# Editing a minibinder against a conserved domain protein

The target was a conserved domain protein, and the sequence shown may be a single domain of it.

Target sequence: MNLNELRDRAYKTACEHGWHEEEYSNEHYLCLVISELMEALEADRKRMHAFRNPFEDFISRFTKDPEHAYKVAFDEYIKDTVEDELADAVIRLLDWHGVYGIQLDGSCLEYEVIEEYSRIYKDKTFTESVFNIVASVISFEIQVAFLKIFGLAMHLGIDIHWHIEKKMRYNELRSYKHGNKKY

Starting minibinder: MRRRERRRREIREAIKQADAFQSLVKKLIRALSRQGNPPGLRRVAEGIKELYRQRLKNYSNPAERAIFRAMVSSLLLFVKRQLEEIRRRGR

Structure prediction before any mutation:
Amino acid sequence: MNLNELRDRAYKTACEHGWHEEEYSNEHYLCLVISELMEALEADRKRMHAFRNPFEDFISRFTKDPEHAYKVAFDEYIKDTVEDELADAVIRLLDWHGVYGIQLDGSCLEYEVIEEYSRIYKDKTFTESVFNIVASVISFEIQVAFLKIFGLAMHLGIDIHWHIEKKMRYNELRSYKHGNKKY
Amino acid sequence: MRRRERRRREIREAIKQADAFQSLVKKLIRALSRQGNPPGLRRVAEGIKELYRQRLKNYSNPAERAIFRAMVSSLLLFVKRQLEEIRRRGR
């Protein structure tokens, strides 16, 4: 999947739901990325992991109101897990790039490069791994931050592309500003 | 198998070289930012873009190309951030 298409989709969804009506600093958007990474850390502490098969089974059975079924299944089986929060961090980075019109280069997500980044976590705890990613975000090493998140997902055996897609769909179905959040 | 191991070593070395170069250039960018020097920052950005154009045509290895692009993109974002910070301080 093309990273620029994902960026445009994430930004479009955020705009349609009332986000980006105010001008915010780069620090604001990057702090939201860090917030999602902290949520991933909290999910790991609580041993919260996604259940893909029950999610897919649920939505296949409840076909009369598929949008409602999707939201219910996502809330039950996917939301607030390590997998979901890592995907959400990626979506936040994509949205930030959309605000500033920054061209992403999907070629930076080459499998062999991601595989090499996955090896940096070999001897790290989850908290140490997240700290390593946060350092890149704070330093504005954003393409490296993408690689590090994808590398962590690979290290953990997470299909992060599936989770990004499911979270984007979930976001498209949610209300304006996700229930009137400040940001 | 030996080809895969050589390729991993090449990628790791490319990452190491990109990290070293990025660190050096960020020091220059930080110095120009502290001086409040937008023309200097814009010249560095143009230099980074020219280096990108020059070296991109010489890369045949997709992974090495991707690492170089990631470094260049990060540096250009950092310059843009510093220019915005200088402008905000001048208001």

Nothing here was measured at the bench: every structure and every effect on binding is a model's prediction.

## Round 1: R7W

Per the model, binding after R7W moved sharply downward relative to the starting design. R7, on the binder's first helix, had lain against the target's E112 and formed a salt bridge with it. Tryptophan is bulky and uncharged, so it probably made a poor partner for that carboxylate. The variant could not be placed on the target with confidence, so its own contacts were unknown. The starting sequence remained the working design.

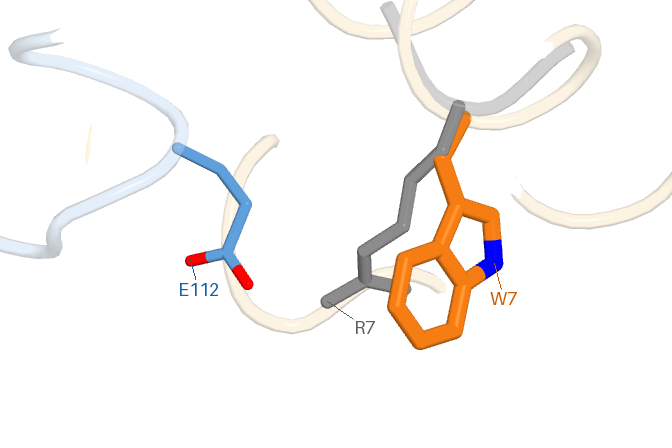
R7W beside the target's E112, with the old side chain in gray, the new one in orange and the target in blue. Only one of the repeated predictions is pictured each time, with dashes for its possible hydrogen bonds; the text goes by what most predictions agree on, which may be fewer bonds.

## Round 2: K80R

The binder bearing K80R was predicted to stick to the target about as well as the working design. K80, on the third helix, had only grazed the target's Y100, whereas arginine made a hydrogen bond to that residue's backbone. Elsewhere, the binder's R4 no longer sat near the like charge of the target's R119. Both changes looked helpful, yet neither brought a clear gain, perhaps because polar groups at the edge of an interface are already well served by water. The edit was not kept.

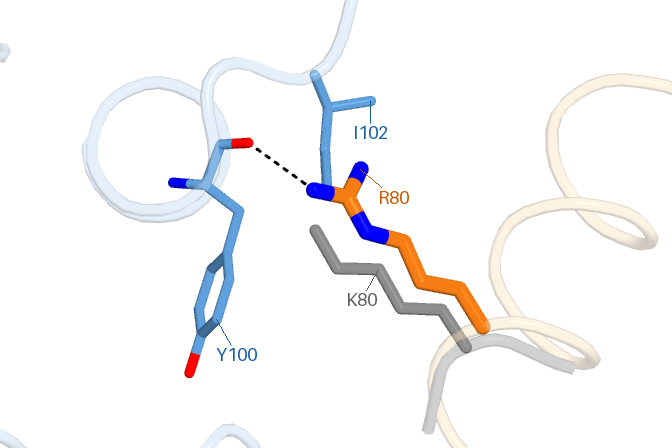
K80R with the target's Y100 and I102.

## Round 3: A70V + L77T + K80R

The A70V + L77T + K80R variant showed reduced predicted binding. All three positions lay on the third helix, where A70 had rested against the target's Q143 and L77 had nestled among the target's W96, I102 and I142. No reliable arrangement of the new complex emerged.

K80R had been harmless alone, which turned suspicion on the other edits. Threonine is shorter and more polar than leucine and would plausibly cover that hydrophobic patch poorly, but this round could not separate its effect from that of A70V. The working design stood.

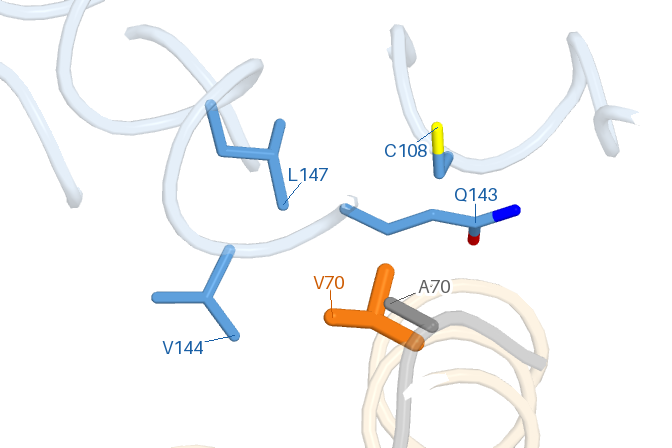
A70V with the target's C108, Q143, V144 and L147.

## Round 4: I11F + A63G + S73E

The model suggested that I11F + A63G + S73E left affinity far lower than before. On the first helix, I11 had leaned on the target's E112 and E116. On the third, A63 had brushed the target's E112 and V113, and S73 had lain against its Q143.

The variant's position on the target was too uncertain to read contacts from. Phenylalanine might have crowded the space isoleucine filled, glycine might have loosened the helix, or glutamate might have been repelled by this acidic surface. No single edit could be blamed, and all were dropped.

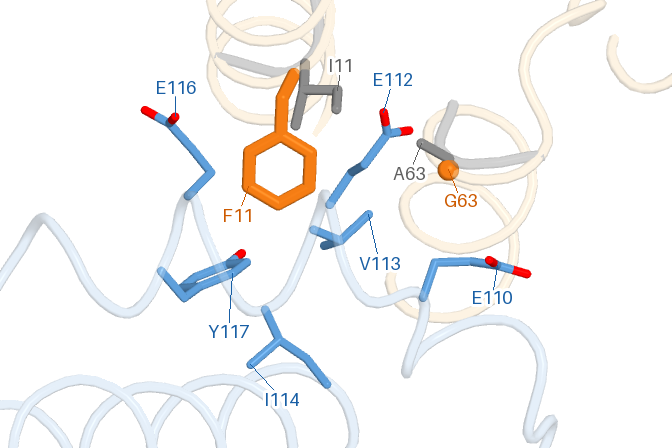
I11F and A63G, with the variant laid onto the earlier design's pose, near the target's E110, E112, V113, E116 and Y117.

## Round 5: S73T

Modelled binding after S73T moved neither up nor down to any clear degree. Threonine sat against the target's Q143 just as serine had, and the binder's R4 again left the vicinity of the target's R119. Threonine keeps the hydroxyl and adds only a methyl group, for which the site apparently had room but little use. S73 stayed.

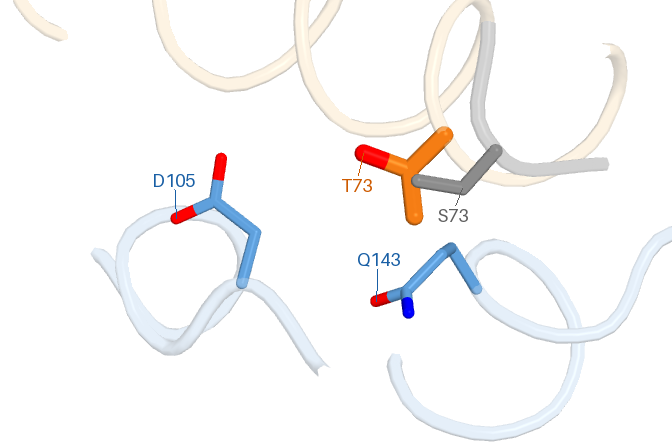
S73T with the target's D105 and Q143.

## Round 6: R81H

The binder bearing R81H was predicted to stick to the target far better than the working design. R81, toward the end of the third helix, had lain against the target's N26 and F140 and formed a salt bridge with its E27. Histidine gave up the bridge, kept touching N26 and F140, and added a hydrogen bond to N26. The neighboring binder residue K80 also settled against the target's Y100.

A compact ring with polar nitrogens seemed to suit a site between an amide and an aromatic side chain better than long, flexible arginine did. A salt bridge, then, was not necessarily the best use of a position. R81H entered the working design.

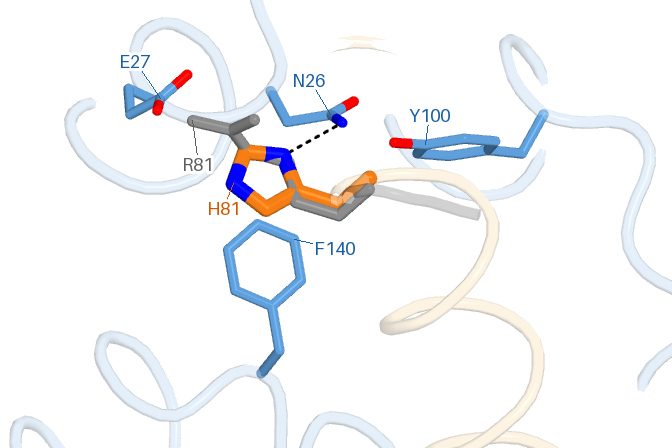
R81H with the target's N26, E27, Y100 and F140.

## Round 7: P62V + I67F + R88H

The P62V + I67F + R88H variant showed greatly reduced predicted binding. At the start of the third helix, valine only skimmed the target's E110, as proline had. F67 kept isoleucine's contact with the target's V113 and reached further, to Y117 and L147. At the helix's other end, H88 lost the salt bridge that arginine had made with the target's E27 and found no lasting partner.

Other contacts also lapsed: the binder's A66, S73 and L77 came away from the target's C108, Q143 and I142, respectively. The larger ring at 67 may have pried the helix out of place, although the lost bridge could also have mattered. None of the edits was kept.

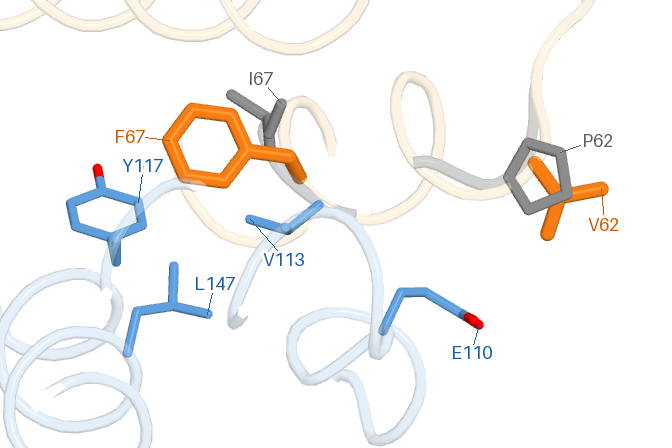
I67F and P62V with the target's E110, V113, Y117 and L147.

## Round 8: S74Y

The model suggested that S74Y left affinity much lower than before. S74, in the middle of the third helix, had touched the target's E141 and made hydrogen bonds to the backbone of its I142 and Q143. Tyrosine lay against I142 and Q143 and stretched to hydrogen-bond with the target's H97, but the backbone bonds were gone.

The binder also lost the contacts of S73 with the target's Q143 and of K80 with its Y100, along with a hydrogen bond from E84 to its N26. The likely reading was that position 74 needed a short polar group close to the target's backbone, and that a large ring displaced its neighbors. The edit was discarded.

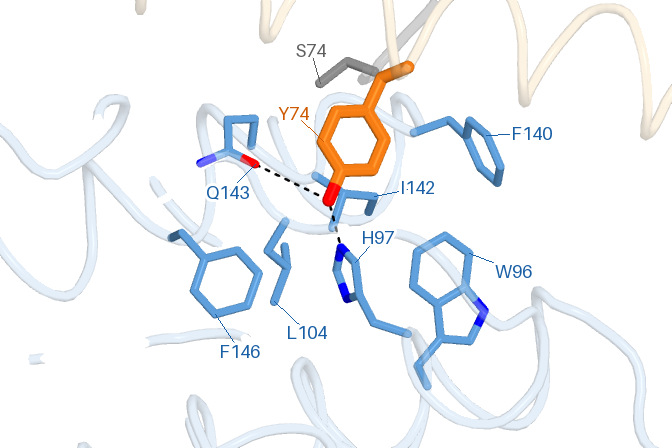
S74Y with the target's W96, H97, F140, I142 and Q143.

## Round 9: R7S + I67Q + K80R

Per the model, binding after R7S + I67Q + K80R moved steeply downward relative to the working design. Serine at 7 was too short to hold the target's E112, and the salt bridge disappeared. Q67 still met the target's V113 and added a hydrogen bond to its Y117, while R80 rested on the target's Y100 as lysine had.

The loss of R7 echoed round 1 and was a reasonable suspect. However, placing a polar amide against V113 could also have been costly, so the cause stayed open. The working design was unchanged.

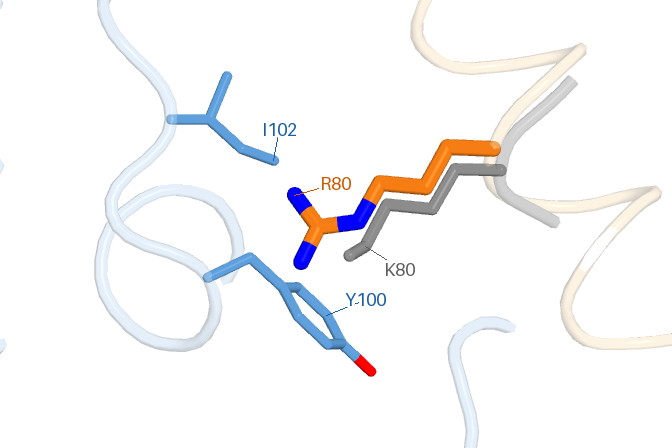
K80R with the target's Y100 and I102.

## Round 10: A70G

The binder bearing A70G was expected to stick to the target better than the working design. Alanine had rested on the target's Q143, which glycine scarcely reached. The binder's S73 also drew away from Q143, and its S74 from the target's E141. These losses did not explain the gain, especially as glycine usually destabilizes a helix. A70G was carried forward alongside R81H.

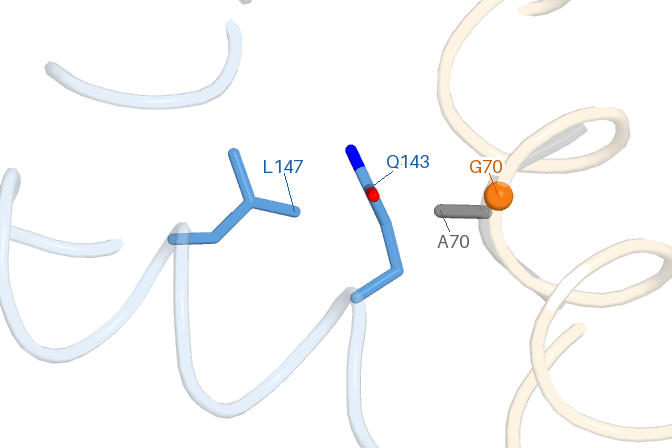
A70G with the target's Q143 and L147.

## Round 11: P62R + K80R + R88K

The P62R + K80R + R88K variant showed essentially unchanged predicted binding. Where proline had hardly met the target's E110, R62 lay against it and formed a salt bridge. R80 made the same hydrogen bond to the backbone of the target's Y100 that K80 was now making. R88 had by this stage only faint contact with the target's S25 and E27, and lysine merely grazed S25.

The new bridge lay at the rim of the interface, where water may have weakened it, or the other edits may have offset it. The set was not adopted.

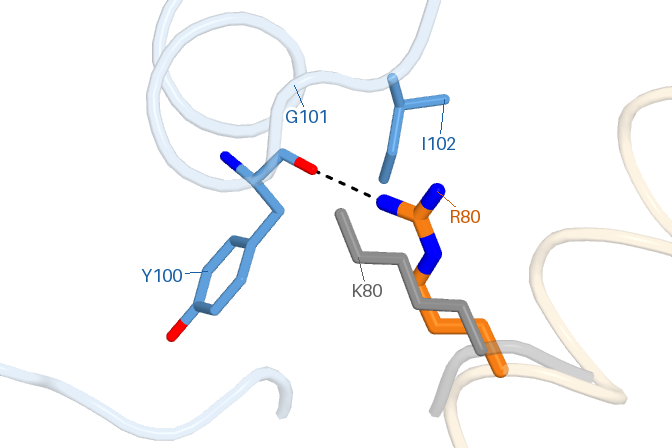
K80R with the target's Y100, G101 and I102.

## Round 12: M71F

The model suggested that M71F left affinity about where it was. M71, on the third helix, had made no persistent contact with the target. Phenylalanine reached the target's V144, and the binder's R69 gained a hydrogen bond to the backbone of the target's S107. The ring was accommodated, but perhaps buried too little surface to matter. M71 was retained.

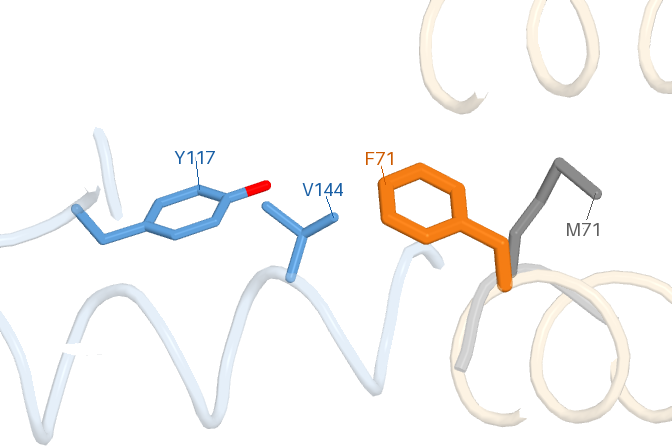
M71F with the target's Y117 and V144.

## Round 13: G70V

Modelled binding after G70V held roughly level with the working design. Glycine had barely reached the target's Q143, whereas valine pressed against its S107, Q143, V144 and L147. The binder's A66 and S73 gained contact with the target's S107 and Q143, and its R4 formed a salt bridge with the target's E115. In exchange, S74 and K80 lost hydrogen bonds to the backbone of the target's I142 and Y100, respectively.

The gains and losses may have cancelled. Since valine was tolerated, the benefit of A70G could not simply be put down to smaller size, and L77T became the likelier culprit in round 3, though the background differed. G70 stayed.

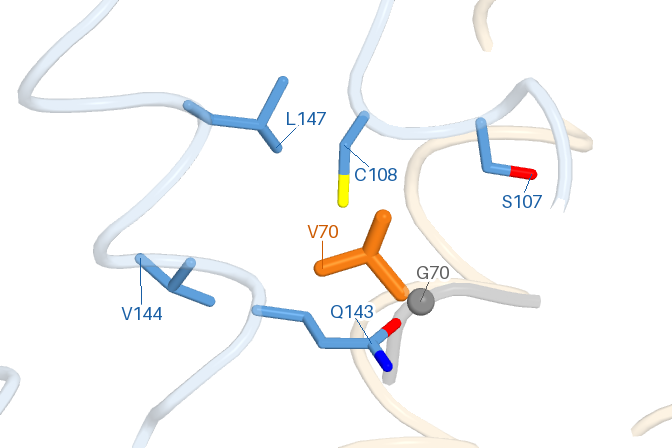
G70V with the target's S107, Q143, V144 and L147.

## Round 14: N58A + A63G + S74D

The binder bearing N58A + A63G + S74D was predicted to stick to the target far better than the working design. Position 58, on the second helix, had no stable contact before or after. G63 stayed in slight contact with the target's E110 and V113 but no longer brushed E112. D74 preserved serine's hydrogen bonds to the backbone of the target's I142 and Q143, and also fitted closely against E141, I142 and Q143.

Elsewhere, the binder's I11 gained contact with the target's V113 and its Y52 with the target's L104, although its D19 came near the like charge of the target's E141. A short carboxylate is a good acceptor for backbone NH groups, which made S74D a plausible source of the gain and agreed with round 8. No variant isolated it, however. All three edits joined the working design.

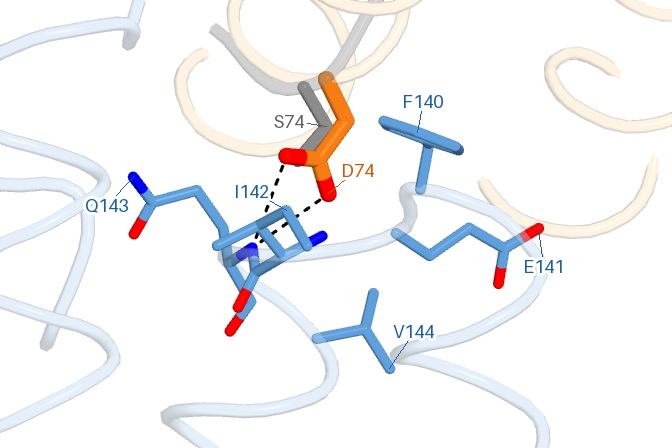
S74D with the target's F140, E141, I142, Q143 and V144.

## Round 15: R8Y + Y52R + R69H

The R8Y + Y52R + R69H variant showed severely reduced predicted binding. R8, on the first helix, had sat near the like charge of the target's R119. Y52, on the second, had lain against the target's L104 and D105 and hydrogen-bonded to D105. R69, on the third, had stretched along the target's L104, G106 and C108, with a salt bridge to D105 and a hydrogen bond to the backbone of S107.

The model found no dependable way to seat this variant. Replacing both Y52 and R69 probably broke the grip on that target loop, outweighing any relief of repulsion at position 8, but the individual effects were unresolved. The edits were rejected.

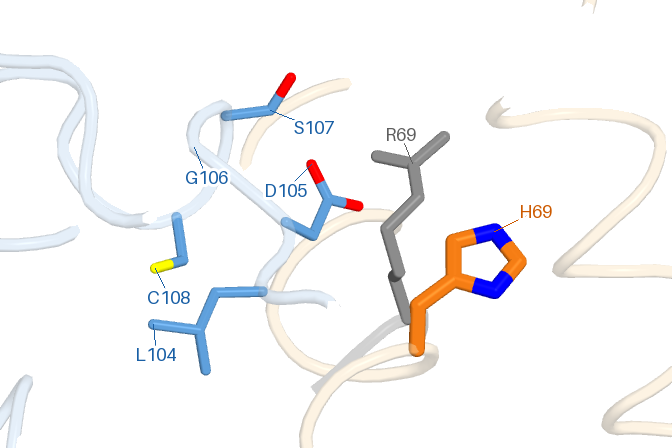
R69H with the target's L104, D105, G106, S107 and C108.

## The final design

The best design overall came from round 14 and carried N58A + A63G + A70G + S74D + R81H. It was predicted to bind far better than the starting design, with a confidently modelled interface.

Final sequence: MRRRERRRREIREAIKQADAFQSLVKKLIRALSRQGNPPGLRRVAEGIKELYRQRLKAYSNPGERAIFRGMVSDLLLFVKHQLEEIRRRGR

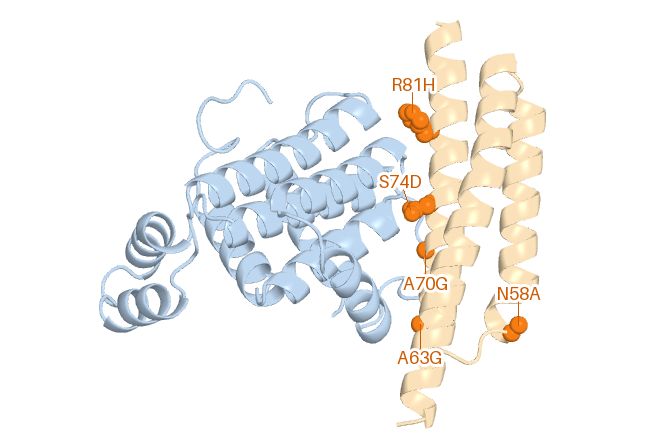
The whole final complex, with the target in pale blue, the binder in pale orange and the side chains that differ from the start as orange spheres.

## What this target wants from a binder

The predictions favored an interface built mainly on the binder's third helix. The clearest single gain came from histidine at 81, beside the target's N26, E27 and F140. Position 74 did best with a short polar side chain, serine or aspartate, bonded to the backbone of the target's I142 and Q143. Glycine at 70 beat alanine, and valine did about as well as glycine. Hydrophobic side chains covered the target's nonpolar surface: I67 on V113, L76 on I102, L77 on W96 and I142, and F78 on F140.

The favored design also kept R69 and Y52 on the target's loop around L104 and D105. On the first helix, R7 paired with the target's E112 and K26 with its E141, while I11 and I15 lay along the target's helix around E116. Apart from R7, these residues were either never edited or edited only in groups, so their importance was less certain.

The predictions argued against large aromatics at 7 and 74 and, more tentatively, against added bulk at 11 and 67, a small polar residue at 77, or replacing Y52 and R69 together. Extra contacts at 62, 71 and 80 brought no clear benefit. Overall, the model favored side chains that fitted their sites while preserving the contacts around them.